Fitting a nanobody to a Listeria ArsD family protein

A helical surface that mixes hydrophobic side chains with glutamates poses a double problem: a binder must cover the greasy parts without stranding the charges away from water. The target here, an arsenic metallochaperone ArsD family protein from Listeria (possibly a single domain of it), offered such a surface to a nanobody. Nothing was measured: all structures and outcomes below were computed.

Target sequence: MIKIDYFYSPEKESEINLEIWQSFIDSGEEGLRIYQEYKNDIYNIQLHQVTSVDQNGFPGLVEDLLICNEMSALPILVVNHKVYQHGSFSLIEAIEDILDIGLSIQVEE

Starting nanobody: DVQLQESGGGLVQAGGSLRLSCAASGSISRFPLMGWWRQAPGKEREFVARITNRGTTELADSVKGRFTISIDSAENTLALQMNRLKPEDTAVYYCLAFFIRYYWGQGTQVTVSS

A model of the two together, with the target as the first chain:
Amino acid sequence: MIKIDYFYSPEKESEINLEIWQSFIDSGEEGLRIYQEYKNDIYNIQLHQVTSVDQNGFPGLVEDLLICNEMSALPILVVNHKVYQHGSFSLIEAIEDILDIGLSIQVEE
Amino acid sequence: DVQLQESGGGLVQAGGSLRLSCAASGSISRFPLMGWWRQAPGKEREFVARITNRGTTELADSVKGRFTISIDSAENTLALQMNRLKPEDTAVYYCLAFFIRYYWGQGTQVTVSS
């Protein structure tokens, strides 16, 4: 199982990033079946809105980043309980790497 | 499962126009991302244009001002309007859609003669 927790500022997050996340979530059991057939694995995706650094309930790794960098730490992408990337990164490229669905696979036929 | 089929390719003289269409099985609105790639003989497949579910577009620099990407919700198709075509636009054009994974069409040939 690939567990993904994405912590983001709703005021600053790009619309394309949210649409990509929302497509995985809205796909429900169909998305999980497609992915299982494609990669023989499953994912679990949870989105966490962060409106202030003083919110309770963050995982320790996320809390540490917010203490050090405040809101500029966001977004924070956590994969299997480890910070994968945070701050400035390409979400599309990160998803392709995490889920092994990159465009480079397609040129082989 | 997702099936994509391109149409509208053909032979056109330089300076001419062509409109490609991509039909998808199921509702096209389910794809957060769709686009067009092309491949000329002996070259790598290259990005041409992409569009999001909300209508945000991006085009490759080589086609900006000449090509337009759009979604026709009524026809359930992705379209690429190609104007002021040049011989260097000659390639097989592939439709691409993203839903959990990437899906490719089989391609349609566009040939631009001098």
């Amino acid at each position: 199982m690939i567990k993904i927790d994405y912590f983001y500022s709703p005021e600053k997050e790009s619309e394309i990033n949210l649409e990509i996340w929302q497509s995985f979530i809205d796909s429900g059991e169909e998305g999980l079946r497609i992915y299982q057939e494609y990669k023989n694995d499953i994912y679990n995706i949870q989105l966490h809105q962060v409106t202030s650094v003083d919110q309770n309930g963050f995982p320790g790794l996320v809390e540490d980043l917010l203490i050090c960098n405040e809101m500029s730490a966001l977004p924070i992408l956590v994969v299997n309980h480890k910070v994968y990337q945070h701050g400035s990164f390409s979400l599309i490229e990160a998803i392709e790497d995490i889920l092994d669905i990159g465009l480079s696979i397609q040129v082989e036929e | 499962d997702v099936q994509l089929q391109e149409s509208g390719g053909g032979l056109v003289q330089a300076g001419g126009s062509l409109r490609l269409s991509c039909a998808a099985s199921g509702s096209i609105s389910r794809f957060p991302l769709m686009g067009w790639w092309r491949q000329a003989p002996g070259k790598e497949r290259e990005f041409v244009a992409r569009i999001t579910n909300r209508g945000t577009t991006e085009l490759a620099d080589s086609v900006k001002g000449r090509f337009t990407i759009s979604i026709d919700s009524a026809e359930n198709t992705l379209a690429l309007q190609m104007n002021r075509l040049k011989p260097e636009d000659t390639a097989v054009y592939y439709c691409l859609a993203f839903f959990i994974r990437y899906y490719w069409g089989q391609g349609t040939q566009v040939t631009v003669s001098s």

Numbering runs sequentially along each chain, not by an antibody scheme, and residues are the binder's unless marked as the target's. At the start, CDR3 lay against a largely hydrophobic patch including target F24, I34, I101 and L103. R30 in CDR1 formed a salt bridge with target E30, and R54 in CDR2 paired with target E15 and E19. The starting design was the first running best.

Variant 1. From what the model said, N53S+Y103L likely diminished binding greatly. N53 had only grazed target E19, and Y103 target I34, yet the variant had no reliable pose. Such faint contacts did not explain the loss.

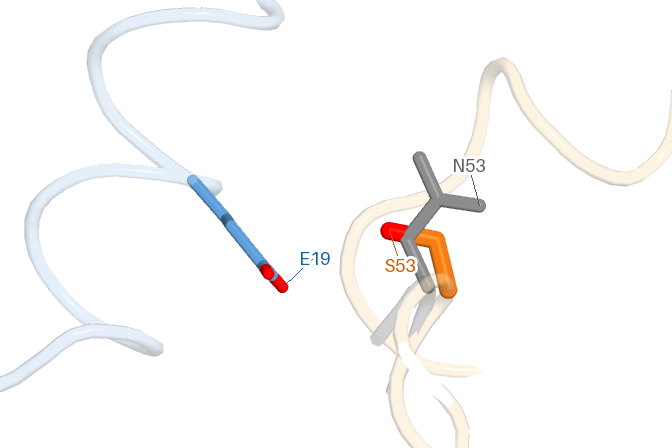
N53S near target E19, with the variant laid onto the earlier pose; in all close-ups, old side chains are gray, new ones orange and target residues blue. Throughout, dashed lines are the polar contacts of just the one model drawn; only those that persist from model to model count as bonds in the text.

Variant 2. Swapping in P32I+F98Y was predicted to leave a much weaker binder. P32 had rested on target S23, and F98 on target F24 and I101. No dependable pose emerged. Tyrosine may have brought an unpaired hydroxyl into a hydrophobic spot, though the mutations were not separated.

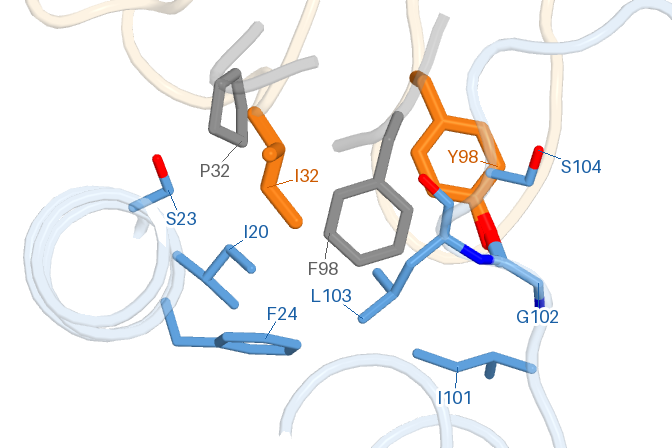
P32I and F98Y with target residues including S23, F24 and I101.

Variant 3. Introduced into the running best, P32T+Y103S produced a large predicted loss in binding. T32 hydrogen-bonded to target S23 and reached target I20, while S103 made no lasting contact. The binder shifted, gaining CDR2 hydrogen bonds to target E19 but losing R54's salt bridge there and some CDR3 packing. New hydrogen bonds did not guarantee a better interface.

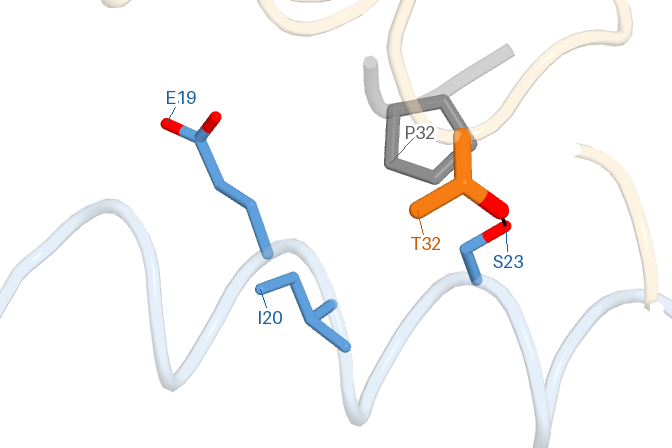
P32T beside target E19, I20 and S23.

Variant 4. In brief, the forecast for T52L+R101K was much worse. T52 had packed against target I16, and R101 against target I34 and Y38. The variant could not be placed with confidence. Lysine preserved the charge, but leucine added bulk and may have crowded its neighbours.

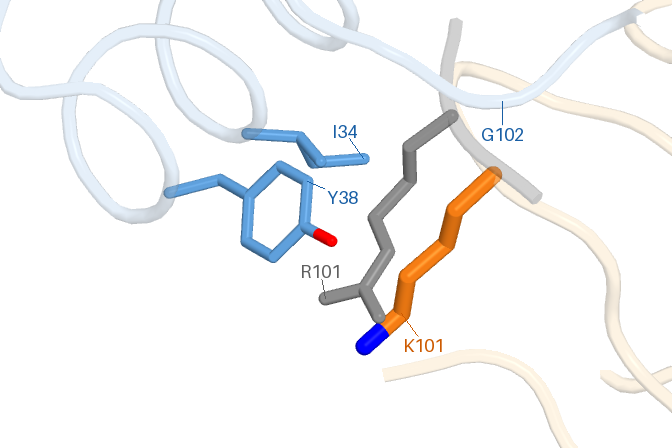
R101K beside target I34, Y38 and G102.

Variant 5. According to the model, N53R+R101L likely enhanced binding. R53 turned a marginal contact with target E19 into a salt bridge. L101 kept the packing on target I34 and Y38 and added target I101, while P32 gained contact with target E19. Charge facing charge and leucine facing hydrophobic residues were both plausible contributors. This variant became the running best.

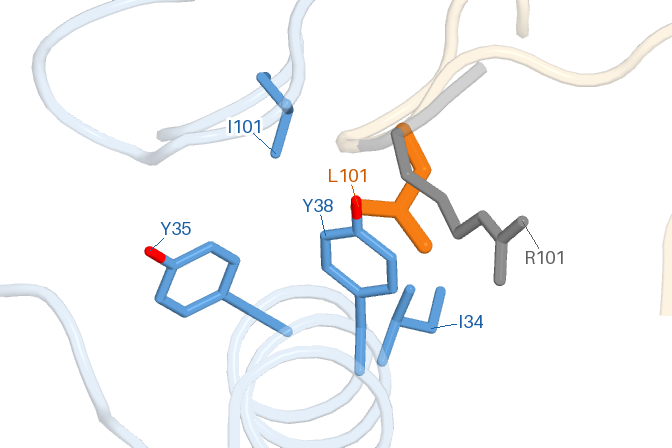
R101L among target I34, Y35, Y38 and I101.

Variant 6. Swapping in L101R+Y102D was expected to weaken binding severely. Of its former partners, position 101 retained only target Y38. D102 gave up tyrosine's hydrogen bond to target E96, perhaps repelled by the like charge, and bonded to target S104. The pose moved, and W37 and L96 lost their hold on target L103.

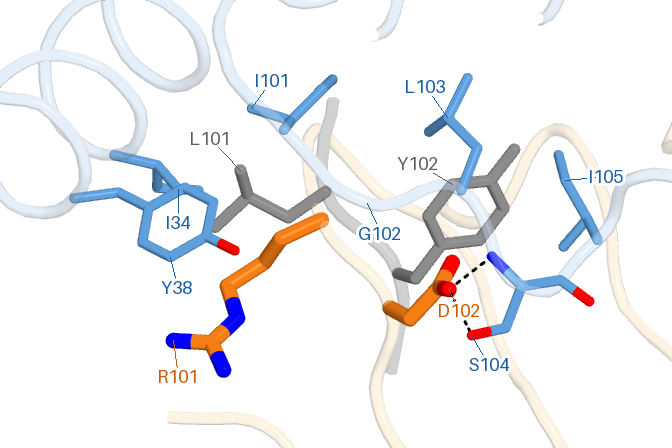
L101R and Y102D with target residues including Y38, L103 and S104.

Variant 7. Added to the running best, T56M+Y103G produced a steep fall in computed binding, with no trustworthy pose. Methionine could not reproduce T56's hydrogen bond to target E15. Glycine removed a side chain that barely reached the target but may have supported CDR3.

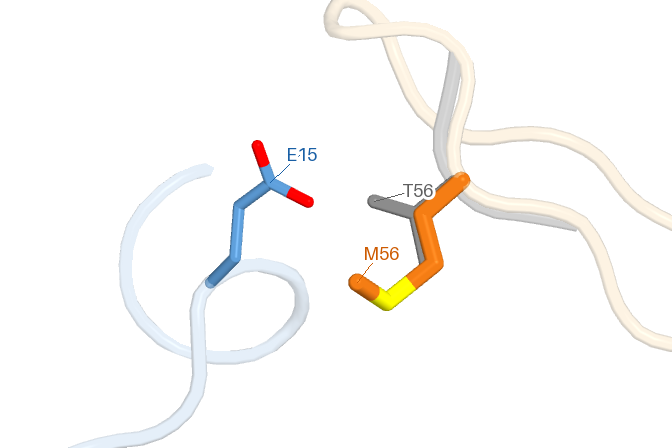
T56M near target E15, with the variant laid onto the earlier pose.

Variant 8. In a word, the prediction for P32V+T52S was better. V32 kept proline's contacts with target E19 and S23. S52 still packed on target I16 and gained a hydrogen bond to target E19, which R54 now also engaged through a backbone hydrogen bond. R53 and R54 lost their salt bridges to that glutamate, suggesting that hydrogen bonds could serve it instead. Both mutations were carried into the new running best.

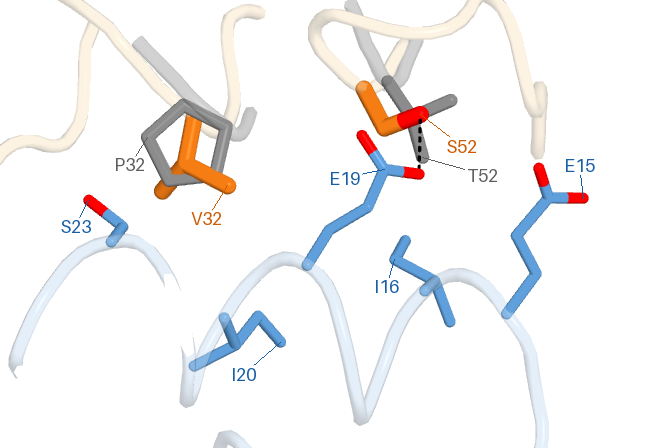
P32V and T52S with target E15, I16, E19, I20 and S23.

Variant 9. By the model's account, F99S+I100M likely diminished binding sharply. F99 had covered target S27, E30 and I34, while I100 had nestled among target F24, G31, I34 and Y35. No reliable pose remained. Serine offered far less surface, and flexible methionine may have fitted less snugly than branched isoleucine.

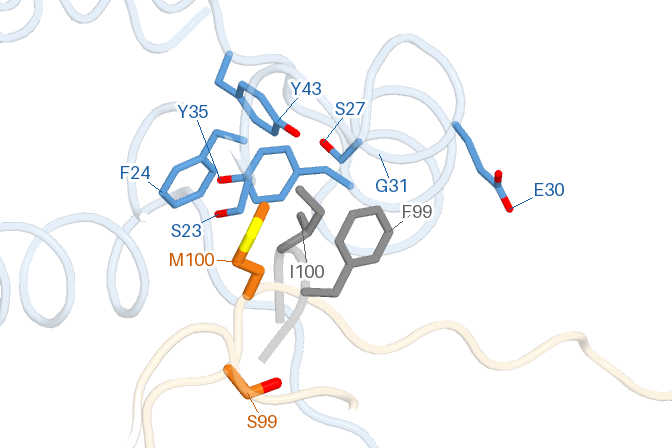
F99S and I100M with target residues including F24, S27, E30 and Y35.

Variant 10. Swapping in L101S+Y102L left a far weaker predicted binder, without a credible pose. Serine was probably too small and polar for the patch at target I34, Y38 and I101, and leucine lacked the hydroxyl that had bonded to target E96.

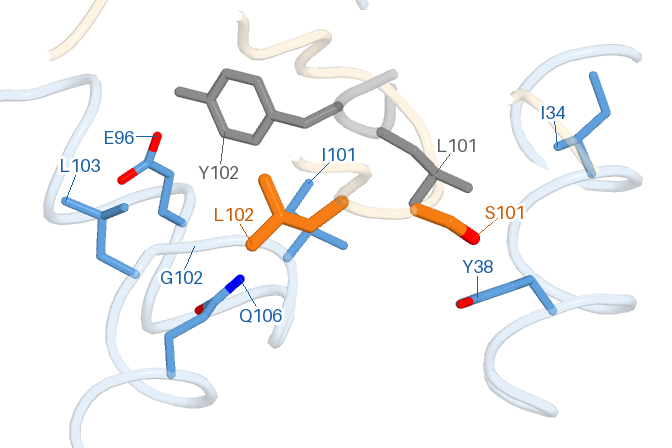
L101S and Y102L with target residues including I34, Y38, E96 and L103.

Variant 11. Introduced into the running best, V32F+L101R produced a large modelled loss. F32 touched target S23 and F24 but left target E19, and R101 again held only target Y38. L33 and F98 lost target I92, and S52 lost target I16, as though the larger side chains had pried the surfaces apart.

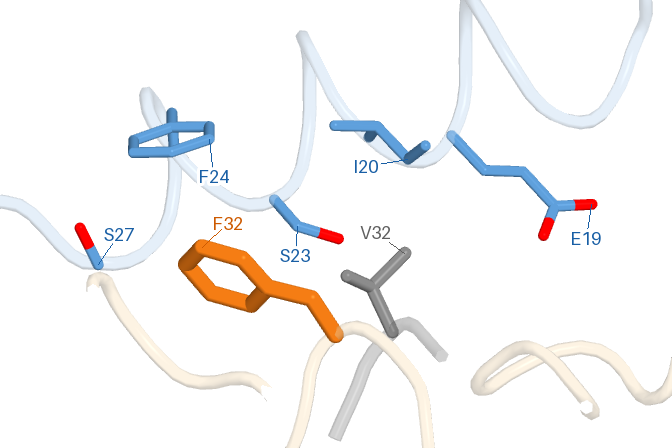
V32F with target residues including E19, S23 and F24.

Variant 12. Summed up briefly, T56R+Y102Q was predicted to be far worse. T56 had by now only skimmed target E15 and E19, whereas Y102 had packed on target E96 and L103. The pose became uncertain. Arginine near glutamates looked reasonable, but glutamine, although able to hydrogen-bond, lacked tyrosine's broad ring.

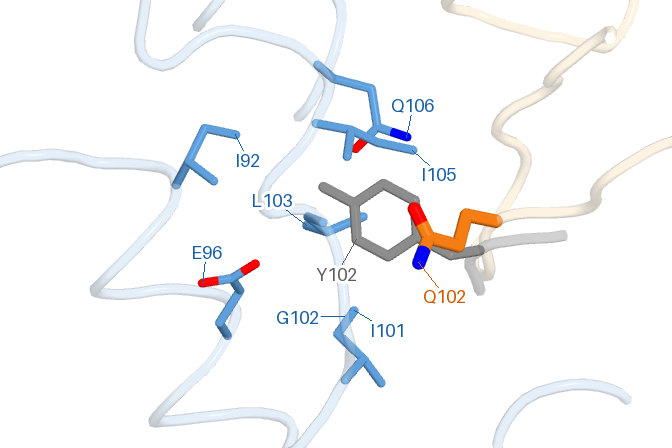
Y102Q with target residues including I92, E96 and L103.

Variant 13. The model indicated that I100F+Y102A likely diminished binding greatly, and it found no convincing pose. Phenylalanine may have overfilled the space beside target F24 and G31, while alanine removed both the ring and the hydroxyl that had met target E96.

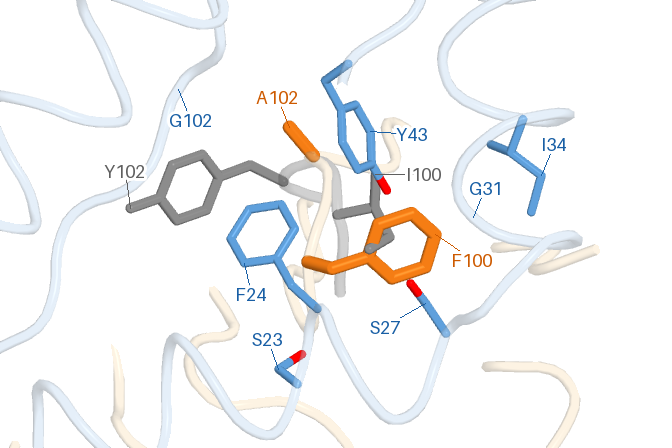
I100F and Y102A with target residues including F24, G31 and I34.

Variant 14. Swapping in F99L+L101V was expected to leave a much weaker binder, and no firm pose emerged. Both mutations stayed hydrophobic but shrank side chains that had packed on target I34, suggesting that reach and shape mattered alongside greasiness.

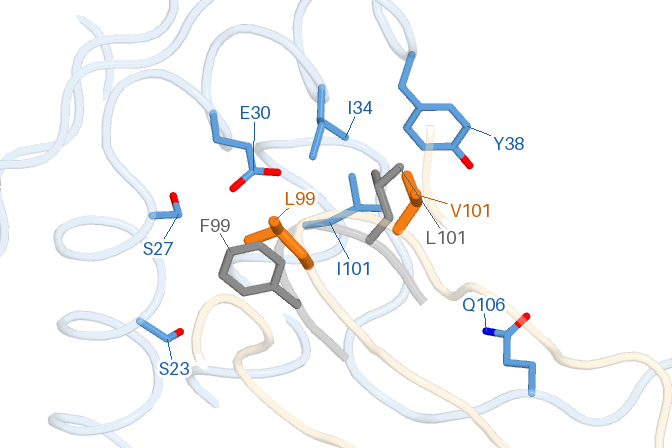
F99L and L101V with target residues including S27, E30, I34 and Y38.

Variant 15. Placed in the running best, F98S+Y102D produced a heavy predicted loss, leaving no dependable pose. Serine removed the ring that had spanned target F24, I92 and I101, and aspartate put a negative charge where tyrosine had bonded to target E96.

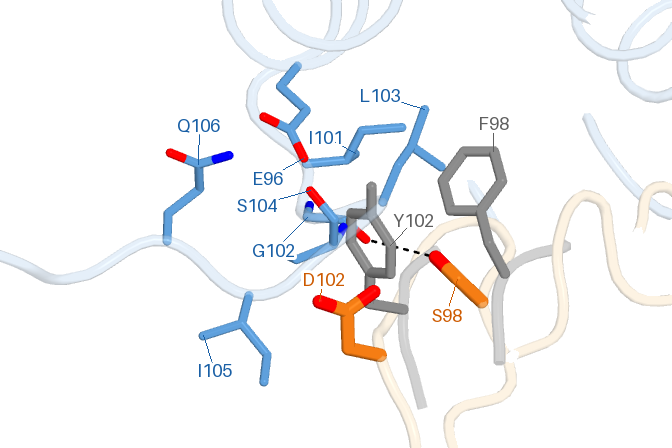
F98S and Y102D with target residues including E96, I101 and L103.

Variant 16. In short, the computed verdict on L33Y+Y102F was much worse. Y33 kept leucine's partners, target I16, I20 and I92. F102 packed on target I92, E96 and I101 but lost the hydrogen bond and the contact with target L103. As the binder shifted, W37 and L96 also left target L103. Either the missing hydroxyl at 102 or the added bulk at 33 could have been responsible.

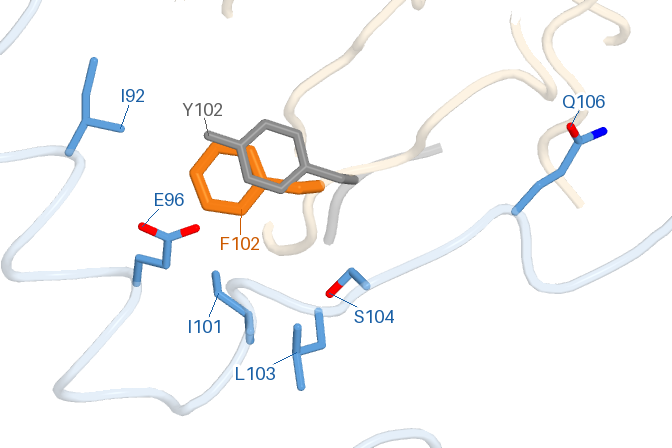
Y102F with target residues including I92, E96, I101 and L103.

The best design overall was variant 8, carrying P32V+T52S+N53R+R101L. It had a confidently modelled interface and was predicted to bind far better than the start.

Final nanobody: DVQLQESGGGLVQAGGSLRLSCAASGSISRFVLMGWWRQAPGKEREFVARISRRGTTELADSVKGRFTISIDSAENTLALQMNRLKPEDTAVYYCLAFFILYYWGQGTQVTVSS

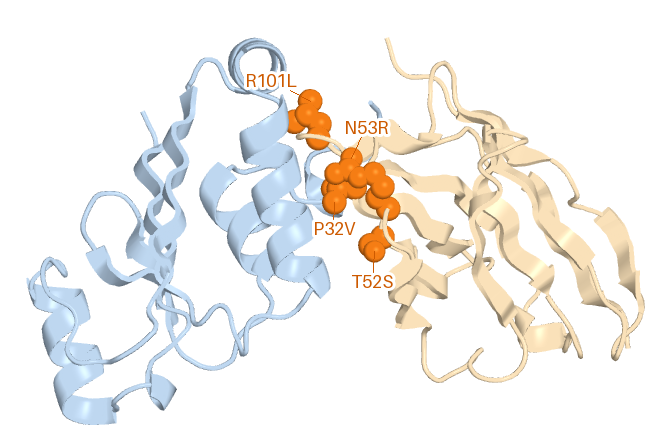
The final complex, with the target pale blue, the binder pale orange and side chains that differ from the start as orange spheres.

Because mutations came in pairs, the preferences at single positions remain inferences. The predictions favored a hydrophobic CDR3 of closely matched shape: aromatic F98 and F99, branched I100, and leucine at 101, together covering target F24, I34, Y35, Y38 and I101. They favored tyrosine at 102, offering a hydroxyl to target E96 and a ring to target L103, which W37, L96 and W104 also contacted. Elsewhere, the favored design placed L33 on target I16, I20 and I92, a compact valine at 32, a small hydrogen-bonding serine at 52 beside target E19, and R30 opposite target E30. R53 came with a predicted gain, but its salt bridge did not persist.

The predictions argued against shrinking or reshaping residues 98–100, returning a charge to 101, or adding bulk at 32, 33 or 52 beyond these choices. Every variant that replaced Y102 or Y103 also fared far worse in the model, so both tyrosines appeared worth keeping, even though Y103 scarcely met the target.